The target is the DUF3783 domain-containing protein from Candidatus Egerieicola.

Target sequence: MKARIVRQKRALLWGVDPAGEPAVSTIGICDRLGIVCRLPGKEGWTERVETLLDTPDTQGCPWEQPPLLLLSGLTDAELDDLLAQLRGAKAVWPYKAVVTPYNRSWSLEKLYRELEQEHRAVTGGGNEE

Starting minibinder sequence: QFDLEEVDEAEMQRLNARMVSRYIRFRELVTAGELTEEEEDEYERSMYEEFGPYYDEFKRMMNQ

Structure prediction before any mutation:
Amino acid sequence: MKARIVRQKRALLWGVDPAGEPAVSTIGICDRLGIVCRLPGKEGWTERVETLLDTPDTQGCPWEQPPLLLLSGLTDAELDDLLAQLRGAKAVWPYKAVVTPYNRSWSLEKLYRELEQEHRAVTGGGNEE
Amino acid sequence: QFDLEEVDEAEMQRLNARMVSRYIRFRELVTAGELTEEEEDEYERSMYEEFGPYYDEFKRMMNQ
Repeated sequence: MKARIVRQKRALLWGVDPAGEPAVSTIGICDRLGIVCRLPGKEGWTERVETLLDTPDTQGCPWEQPPLLLLSGLTDAELDDLLAQLRGAKAVWPYKAVVTPYNRSWSLEKLYRELEQEHRAVTGGGNEE
Repeated sequence: QFDLEEVDEAEMQRLNARMVSRYIRFRELVTAGELTEEEEDEYERSMYEEFGPYYDEFKRMMNQ
């Protein structure tokens, strides 16, 4: 059906060195799955998620905090395939999320902070500093 | 159970990160082969119990 052809599959890789792991393995997997990768630089932190997903950028922003993998436009089956391949490649992403119509208008910072709060609540306030 | 005709957008935004985290964690466990069919059903029930009709809206968005 034509509806699937118009969907654009994208991955935003935040907080990583584009030439290191888990970025290199993740980019390779995404290429094979038809998922376009975005690696915004530090200025992307305050940009809207939807803008970052639509803006080609391979600059990257390595940082000391947990990196985030943000996924857009994948079906459940495509997401499962990606997650399985990340596991097989040992490409570790402490924070992962999917883009929704409700969070795509958030800044990357807001989305990251919400995930950070949720992760902290589940792990009982572990070693996140 | 909540009326599915309309959801409060402000509440949907507030619940979004939590539902997204639960969904991703669930898919990770599925792909690792760590869940029985009964545990998968338990996920579905728990999502409805916590999120009500917001979970229906969440599922609708993810299938588009």

Every structure and binding effect here is a computer prediction, not a measurement.

Problem: A candidate combines p.Glu9Arg, p.Arg27Tyr and p.Met61Leu. Binder Glu9 touches target Tyr102, Arg27 meets target Leu79 and forms a salt bridge with Asp80, and Met61 rests on target Pro101 and Tyr102. Does it outperform the starting design, the current lead?

Solution: No; predicted binding is far weaker. No reliable bound arrangement emerges. Losing the salt bridge may contribute, but the substitutions' effects cannot be separated.

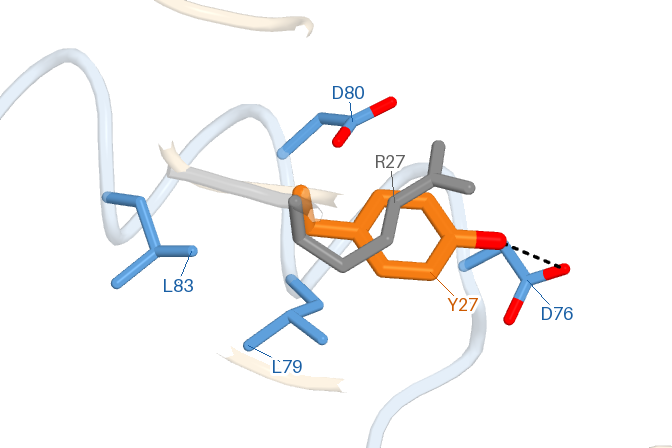
Binder p.Arg27Tyr, old side chain gray and new orange, with target Asp76, Leu79, Asp80 and Leu83 in blue. These views use one predicted model apiece and draw its polar contacts as dashes; a bond that most other predictions lack is treated as absent in the text.

Problem: Binder Tyr23, in helix 1, hydrogen-bonds to target Asp76 and lies against Leu79 and Val98. Does p.Tyr23Asn qualify as an improvement?

Solution: It doesn't; predicted binding goes down. Asparagine makes no lasting contact, and binder Arg27 loses target Leu79. The short amide probably cannot replace tyrosine's reach and nonpolar ring.

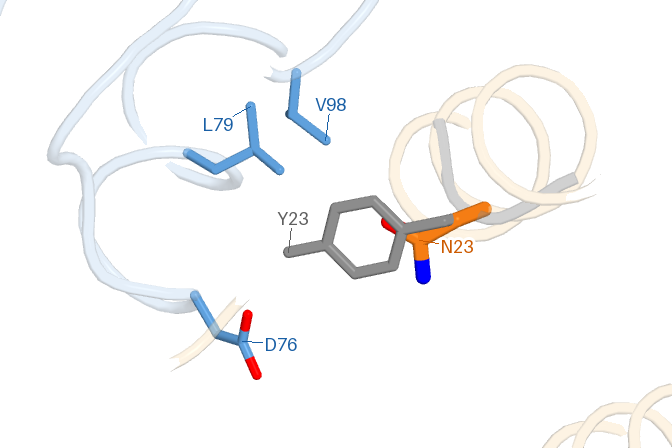
Binder p.Tyr23Asn with target Asp76, Leu79 and Val98.

Problem: The substitution p.Arg27Ile replaces the helix 1 arginine that contacts target Leu79 and Asp80. How does binding compare with the current lead's?

Solution: Modelled binding is much weaker, with no dependable placement on the target. Both uncharged replacements tried here accompany large losses, suggesting that target Asp80 needs a positive partner.

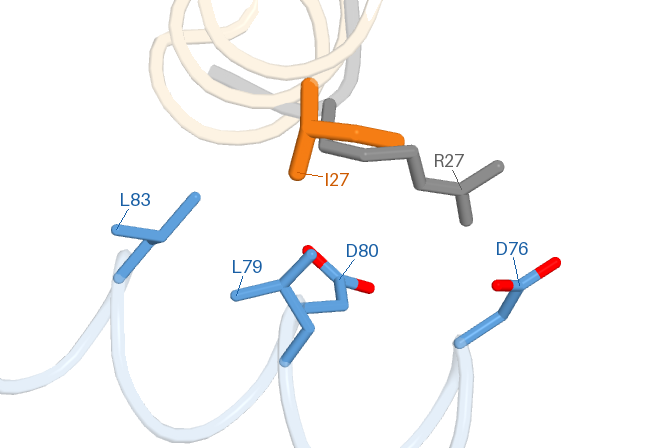
Binder p.Arg27Ile with target Leu79, Asp80 and Leu83.

Problem: Binder Ile24, in helix 1, nestles among target Leu79, Lys96, Ala97 and Val98. Does p.Ile24Val outperform the current lead?

Solution: No; it is predicted to underperform. Valine keeps target Lys96 and Ala97 and gains Leu83, but loses Leu79 and Val98. One carbon smaller, it probably fills this largely nonpolar patch less well.

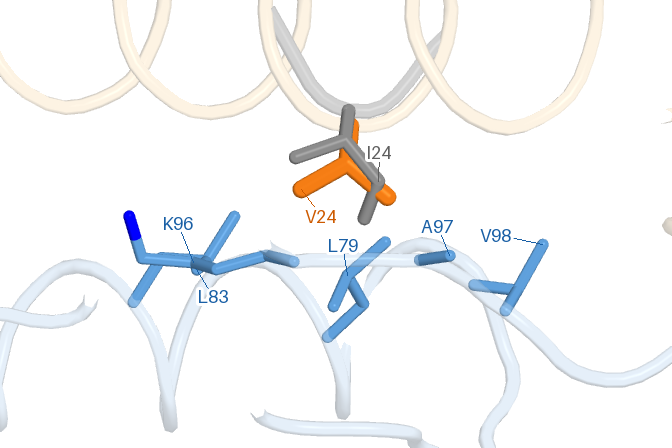
Binder p.Ile24Val with target Leu79, Leu83, Lys96, Ala97 and Val98.

Problem: In binder helix 3, Glu57 hydrogen-bonds to target Tyr102, Phe58 grazes target Thr100, and Met62 touches target Val98. Does combining p.Glu57Arg, p.Phe58Leu and p.Met62Leu count as an improvement?

Solution: It doesn't; predicted binding is flat. Arg57 keeps the hydrogen bond, Leu58 makes only glancing contact, and Leu62 bonds backbone to backbone with target Asp76. Losses elsewhere, including binder Tyr23 against target Val98, may offset any gain.

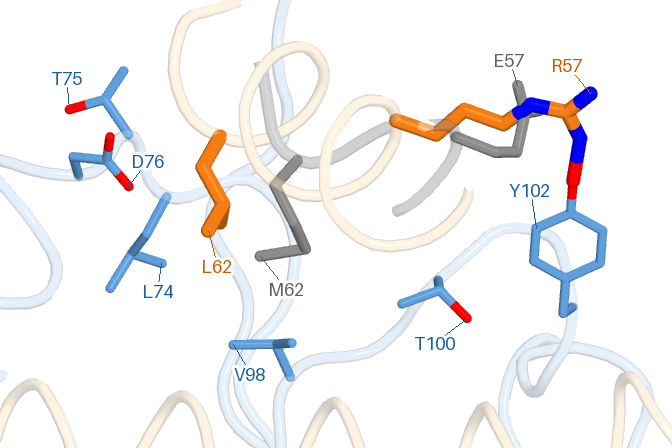
Binder p.Met62Leu and p.Glu57Arg with target Asp76, Val98 and Tyr102.

Problem: A candidate pairs p.Ala17Asn with p.Ile24Val in helix 1. Binder Ala17 touches target Glu114, while Ile24 fills the patch around target Leu79 and Val98. How does it bind relative to the current lead?

Solution: It is expected to bind about equally. Asn17 hydrogen-bonds to target Asn103 and leans on Trp106, plausibly compensating for valine's poorer fit. Neither substitution is kept.

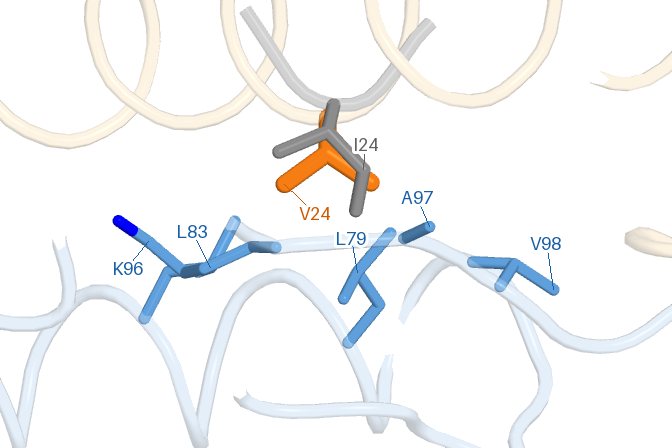
Binder p.Ile24Val with target Leu79, Leu83, Lys96, Ala97 and Val98.

Problem: Binder Gln13, in helix 1, lies against target Tyr102; binder Met47, in helix 2, has no stable target contact. Does p.Gln13Gly with p.Met47Leu outperform the current lead?

Solution: Yes; predicted binding improves, and both carry forward. Gly13 only brushes target Trp106, and Leu47 stays off the interface. Elsewhere, binder Arg22 pairs with target Glu118 and binder Met62 gains a backbone hydrogen bond to target Asp76, while some packing is lost. The binder may settle differently, but neither substitution can be credited alone.

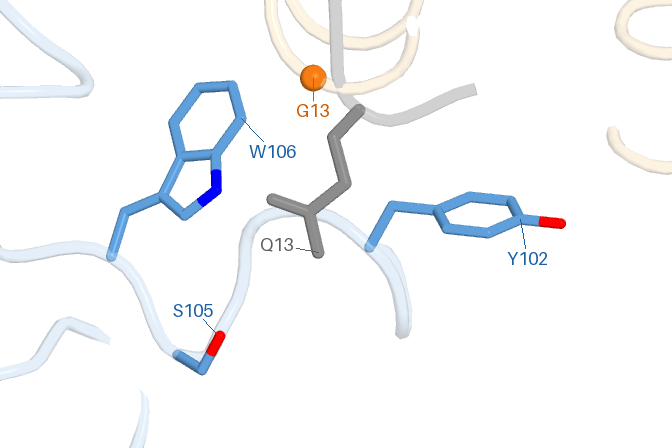
Binder p.Gln13Gly with target Tyr102, Ser105 and Trp106.

Problem: Binder Thr31, late in helix 1, touches target Asp80 and hydrogen-bonds to Arg87. If only improvements are kept, does p.Thr31Val qualify?

Solution: It qualifies; computed binding goes up, making this the current lead. Valine gives up bonding to target Arg87 but contacts Asp80, Leu83 and Ala84. Exchanging a hydroxyl for a methyl likely suits the nonpolar leucine and alanine.

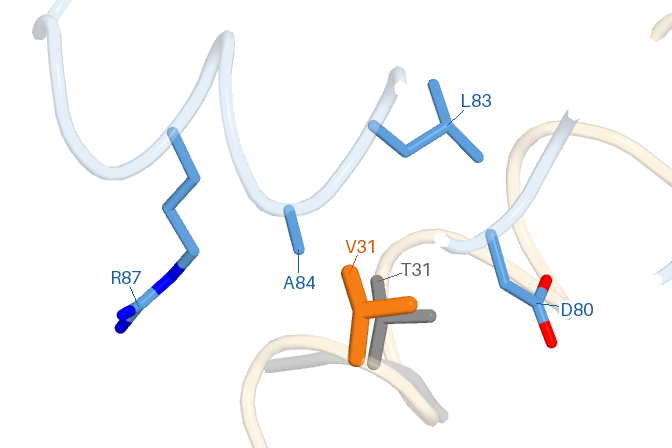
Binder p.Thr31Val with target Asp80, Leu83, Ala84 and Arg87.

Problem: Binder Asn16 hydrogen-bonds to target Thr100 and Asn103, Arg18 forms a salt bridge with target Glu118, and Glu57 now lacks a steady partner. How does a candidate with p.Asn16Ala, p.Arg18Asn and p.Glu57Tyr bind?

Solution: It is predicted to bind more weakly than the current lead. Ala16 and Tyr57 touch target Tyr102, and Asn18 still meets target Glu118, but the hydrogen bonds and salt bridge disappear. Added packing apparently cannot replace them.

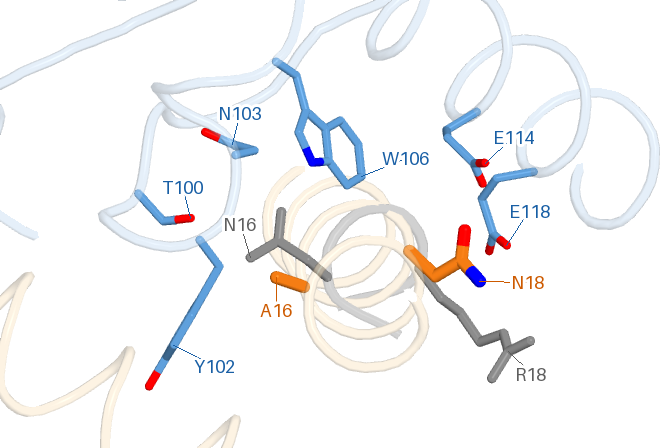
Binder p.Asn16Ala and p.Arg18Asn with target Thr100, Tyr102, Asn103 and Glu118.

Problem: Binder Ala17 contacts target Glu114, and Val31 sits against target Asp80, Leu83 and Ala84. Does p.Ala17Pro with p.Val31Ile outperform the current lead?

Solution: No; it underperforms in the prediction. Both positions keep their partners, and Pro17 adds target Trp106. Proline lacks the backbone hydrogen that helices use for bonding, so it may distort helix 1, though isoleucine's bulk could also matter.

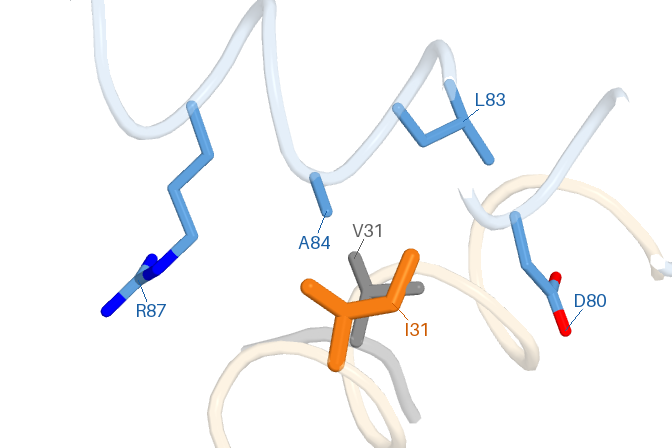
Binder p.Val31Ile with target Asp80, Leu83, Ala84 and Arg87.

Problem: In binder helix 3, Tyr54 skims target Tyr102 and Phe58 covers target Val98 and Thr100. The binder's terminal Gln64 makes a backbone hydrogen bond to target Arg7. Do p.Tyr54Phe, p.Phe58Tyr and p.Gln64Lys together earn a place?

Solution: They don't; expected binding falls. Phe54 settles against target Tyr102 and Tyr58 retains its neighbours, but Lys64 loses the hydrogen bond. That loss, or a new hydroxyl near nonpolar target Val98, could be responsible.

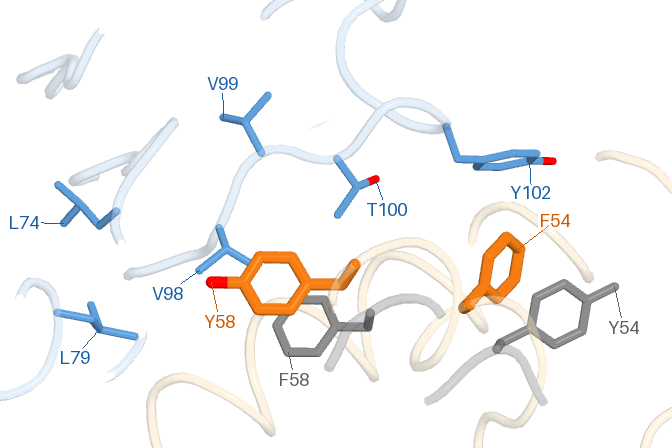
Binder p.Phe58Tyr and p.Tyr54Phe with target Val98, Thr100 and Tyr102.

Problem: Binder Glu40, in helix 2, has no persistent target contact. How does p.Glu40Gln compare with the current lead?

Solution: Modelled binding is about the same, and the candidate is set aside. Glutamine also stays clear of the target, so this charge seems unimportant to the interface.

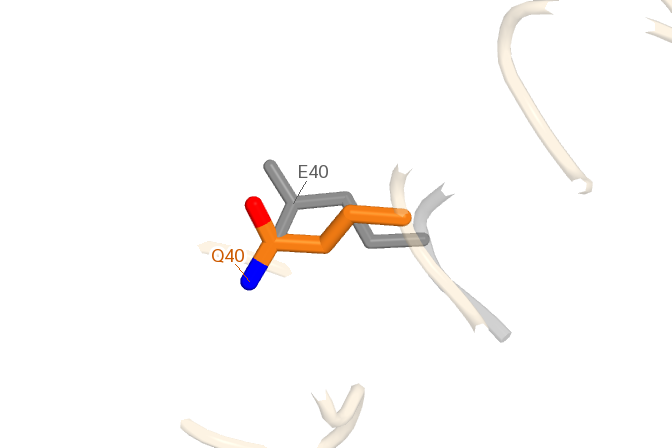
Binder p.Glu40Gln, with no target residue near enough to draw.

Problem: Binder Ala32, late in helix 1, rests against target Arg87. Does p.Ala32Tyr outperform the current lead?

Solution: No; predicted binding weakens. Tyr32 keeps that contact and adds a backbone hydrogen bond to it, while binder Asn16 loses target Trp106. The contacts do not clearly explain the decline.

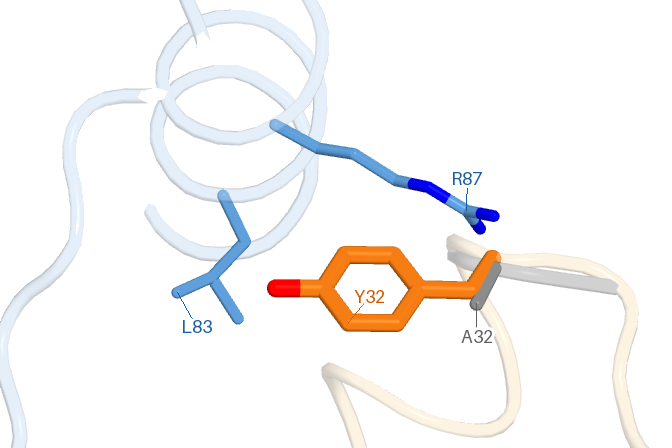
Binder p.Ala32Tyr with target Leu83 and Arg87.

Problem: Binder Tyr23 engages target Asp76 and Leu79, Val31 meets target Asp80, Leu83 and Ala84, and Tyr54 grazes target Tyr102. Does combining p.Tyr23Arg, p.Val31Tyr and p.Tyr54Phe qualify as a gain?

Solution: It doesn't; computed binding drops sharply, and no trustworthy complex emerges. Removing the ring at binder position 23 or crowding position 31 could each disrupt the fit.

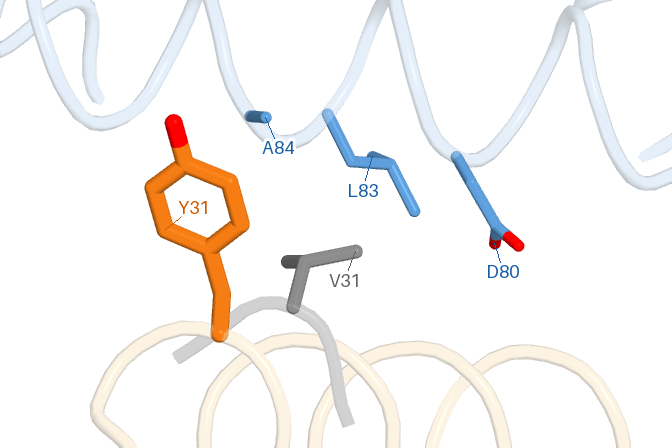
Binder p.Val31Tyr with target Asp80, Leu83 and Ala84.

Problem: Along binder helix 1, Ala10 has no steady partner, Asn16 hydrogen-bonds to target Thr100 and Asn103, and Val20 touches target Ala97. How does a candidate with p.Ala10Glu, p.Asn16Ser and p.Val20Thr bind?

Solution: It is predicted to bind more tightly and becomes the current lead. Glu10 forms a salt bridge with target Lys110, and the smaller Ser16 preserves the hydrogen bonds. Thr20, shaped like valine but bearing a hydroxyl, touches target Val98 and hydrogen-bonds to its backbone. The new polar pairings plausibly help, though their shares are unknown.

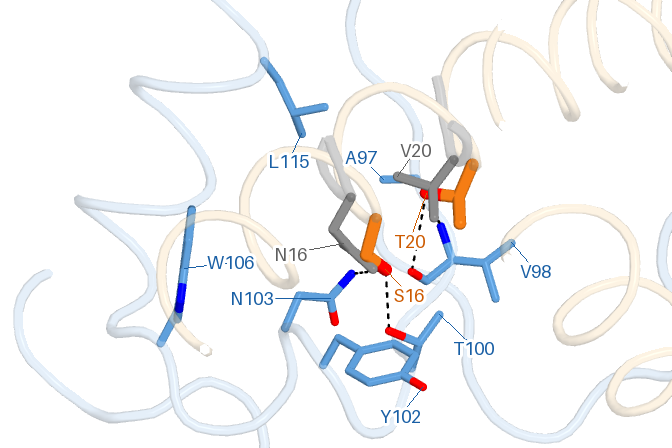
Binder p.Asn16Ser and p.Val20Thr with target Ala97, Val98, Thr100 and Asn103.

Problem: Binder Thr20 bonds to the backbone of target Val98, and Val31 contacts target Asp80, Leu83 and Ala84. Does p.Thr20Val with p.Val31Thr outperform the current lead?

Solution: No; it is predicted to underperform by a wide margin. Val20 loses the backbone bond, and Thr31 trades target Leu83 and Ala84 for hydrogen bonding to Arg87. Binder Ser16 also loses its bond to target Asn103. With composition unchanged, the hydroxyl appears better placed at position 20 than at 31.

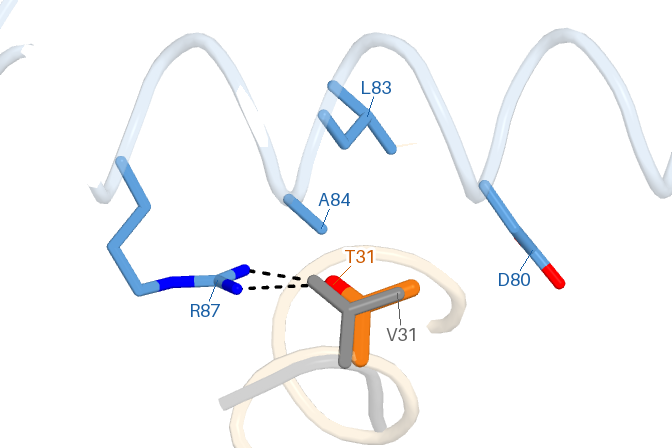
Binder p.Val31Thr with target Asp80, Leu83, Ala84 and Arg87.

Problem: Binder Asp8 lies in a loop without lasting target contact. Does p.Asp8Ser qualify as an improvement?

Solution: It doesn't; expected binding is flat. Serine finds no partner either, which probably explains the indifference.

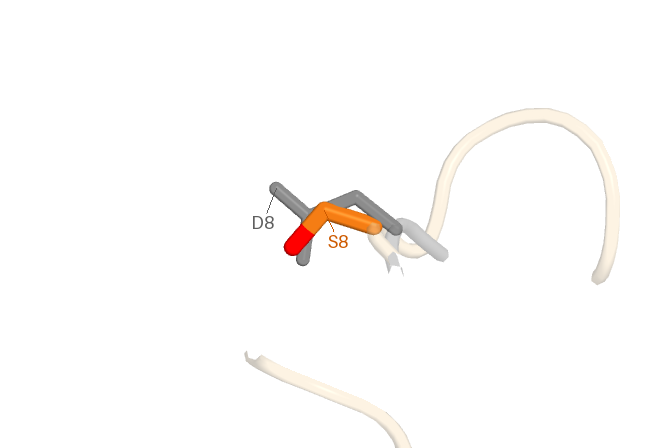
Binder p.Asp8Ser, with no target residue close enough to show.

Problem: Binder Phe2, in the opening loop, makes no consistent target contact. How does p.Phe2Leu compare with the current lead?

Solution: Predicted binding is essentially unchanged, so Phe2 stays. Leucine likewise remains off the interface, where ring loss presumably matters little.

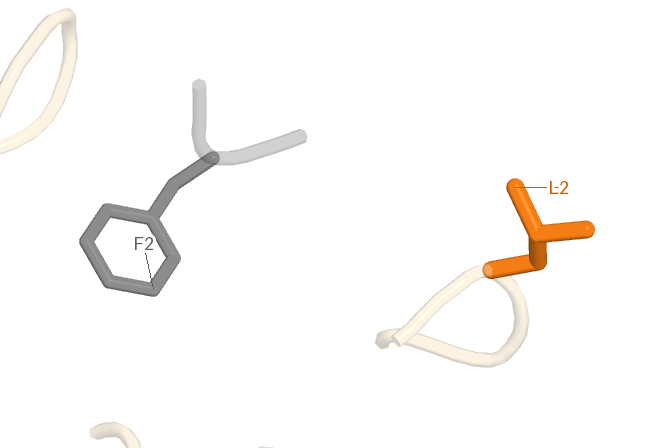
Binder p.Phe2Leu, with the old binder overlaid on the new pose and no target residue nearby.

Problem: In binder helix 1, Gly13 lightly brushes target Tyr102, Asn103 and Trp106, while Arg25 has no stable target contact. Does p.Gly13Glu with p.Arg25Tyr outperform the current lead?

Solution: No; modelled binding weakens. Tyr25 finds no partner. Glu13 touches target Trp106 and pairs with Lys110, but binder Glu10 loses its salt bridge to that lysine. The glutamates may compete, though a cost from replacing Arg25 remains possible.

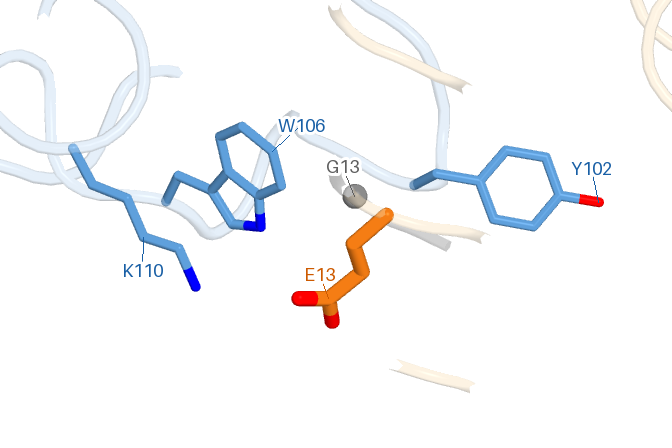
Binder p.Gly13Glu with target Tyr102, Trp106 and Lys110.

The best design overall carries p.Ala10Glu, p.Gln13Gly, p.Asn16Ser, p.Val20Thr, p.Thr31Val and p.Met47Leu. It is predicted to bind far better than the start, with a confidently modelled interface.

Final sequence: QFDLEEVDEEEMGRLSARMTSRYIRFRELVVAGELTEEEEDEYERSLYEEFGPYYDEFKRMMNQ

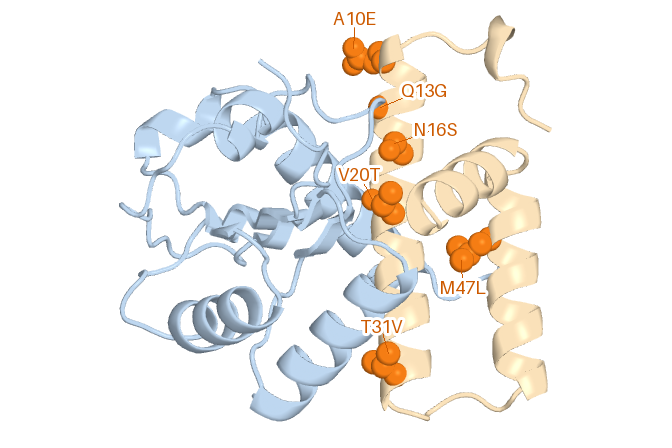
The final complex, target pale blue and binder pale orange, with side chains that differ from the start as orange spheres.

The predictions favor an interface carried mainly by binder helix 1. Its earlier part suits polar partners: Glu10 for target Lys110, a small hydrogen-bonding residue at 16 for target Thr100 and Asn103, and Thr20 for the backbone of target Val98. Further along, they favor Tyr23 reaching target Asp76, positive Arg27 opposite target Asp80, Ile24 filling the patch around target Leu79 and Val98, and compact, nonpolar Val31 against target Leu83 and Ala84. Binder helix 3 adds support through positions 57, 58 and 62, which tolerate some change.

The predictions discourage shortening binder Tyr23 or Ile24, making Arg27 nonpolar, and putting tyrosine at 32. Less certainly, since the evidence comes from combined substitutions, they disfavor alanine at 16, proline at 17, bulk at 31 and a rival glutamate at 13. The changes tried away from the interface at binder positions 2, 8 and 40 offer no predicted gain.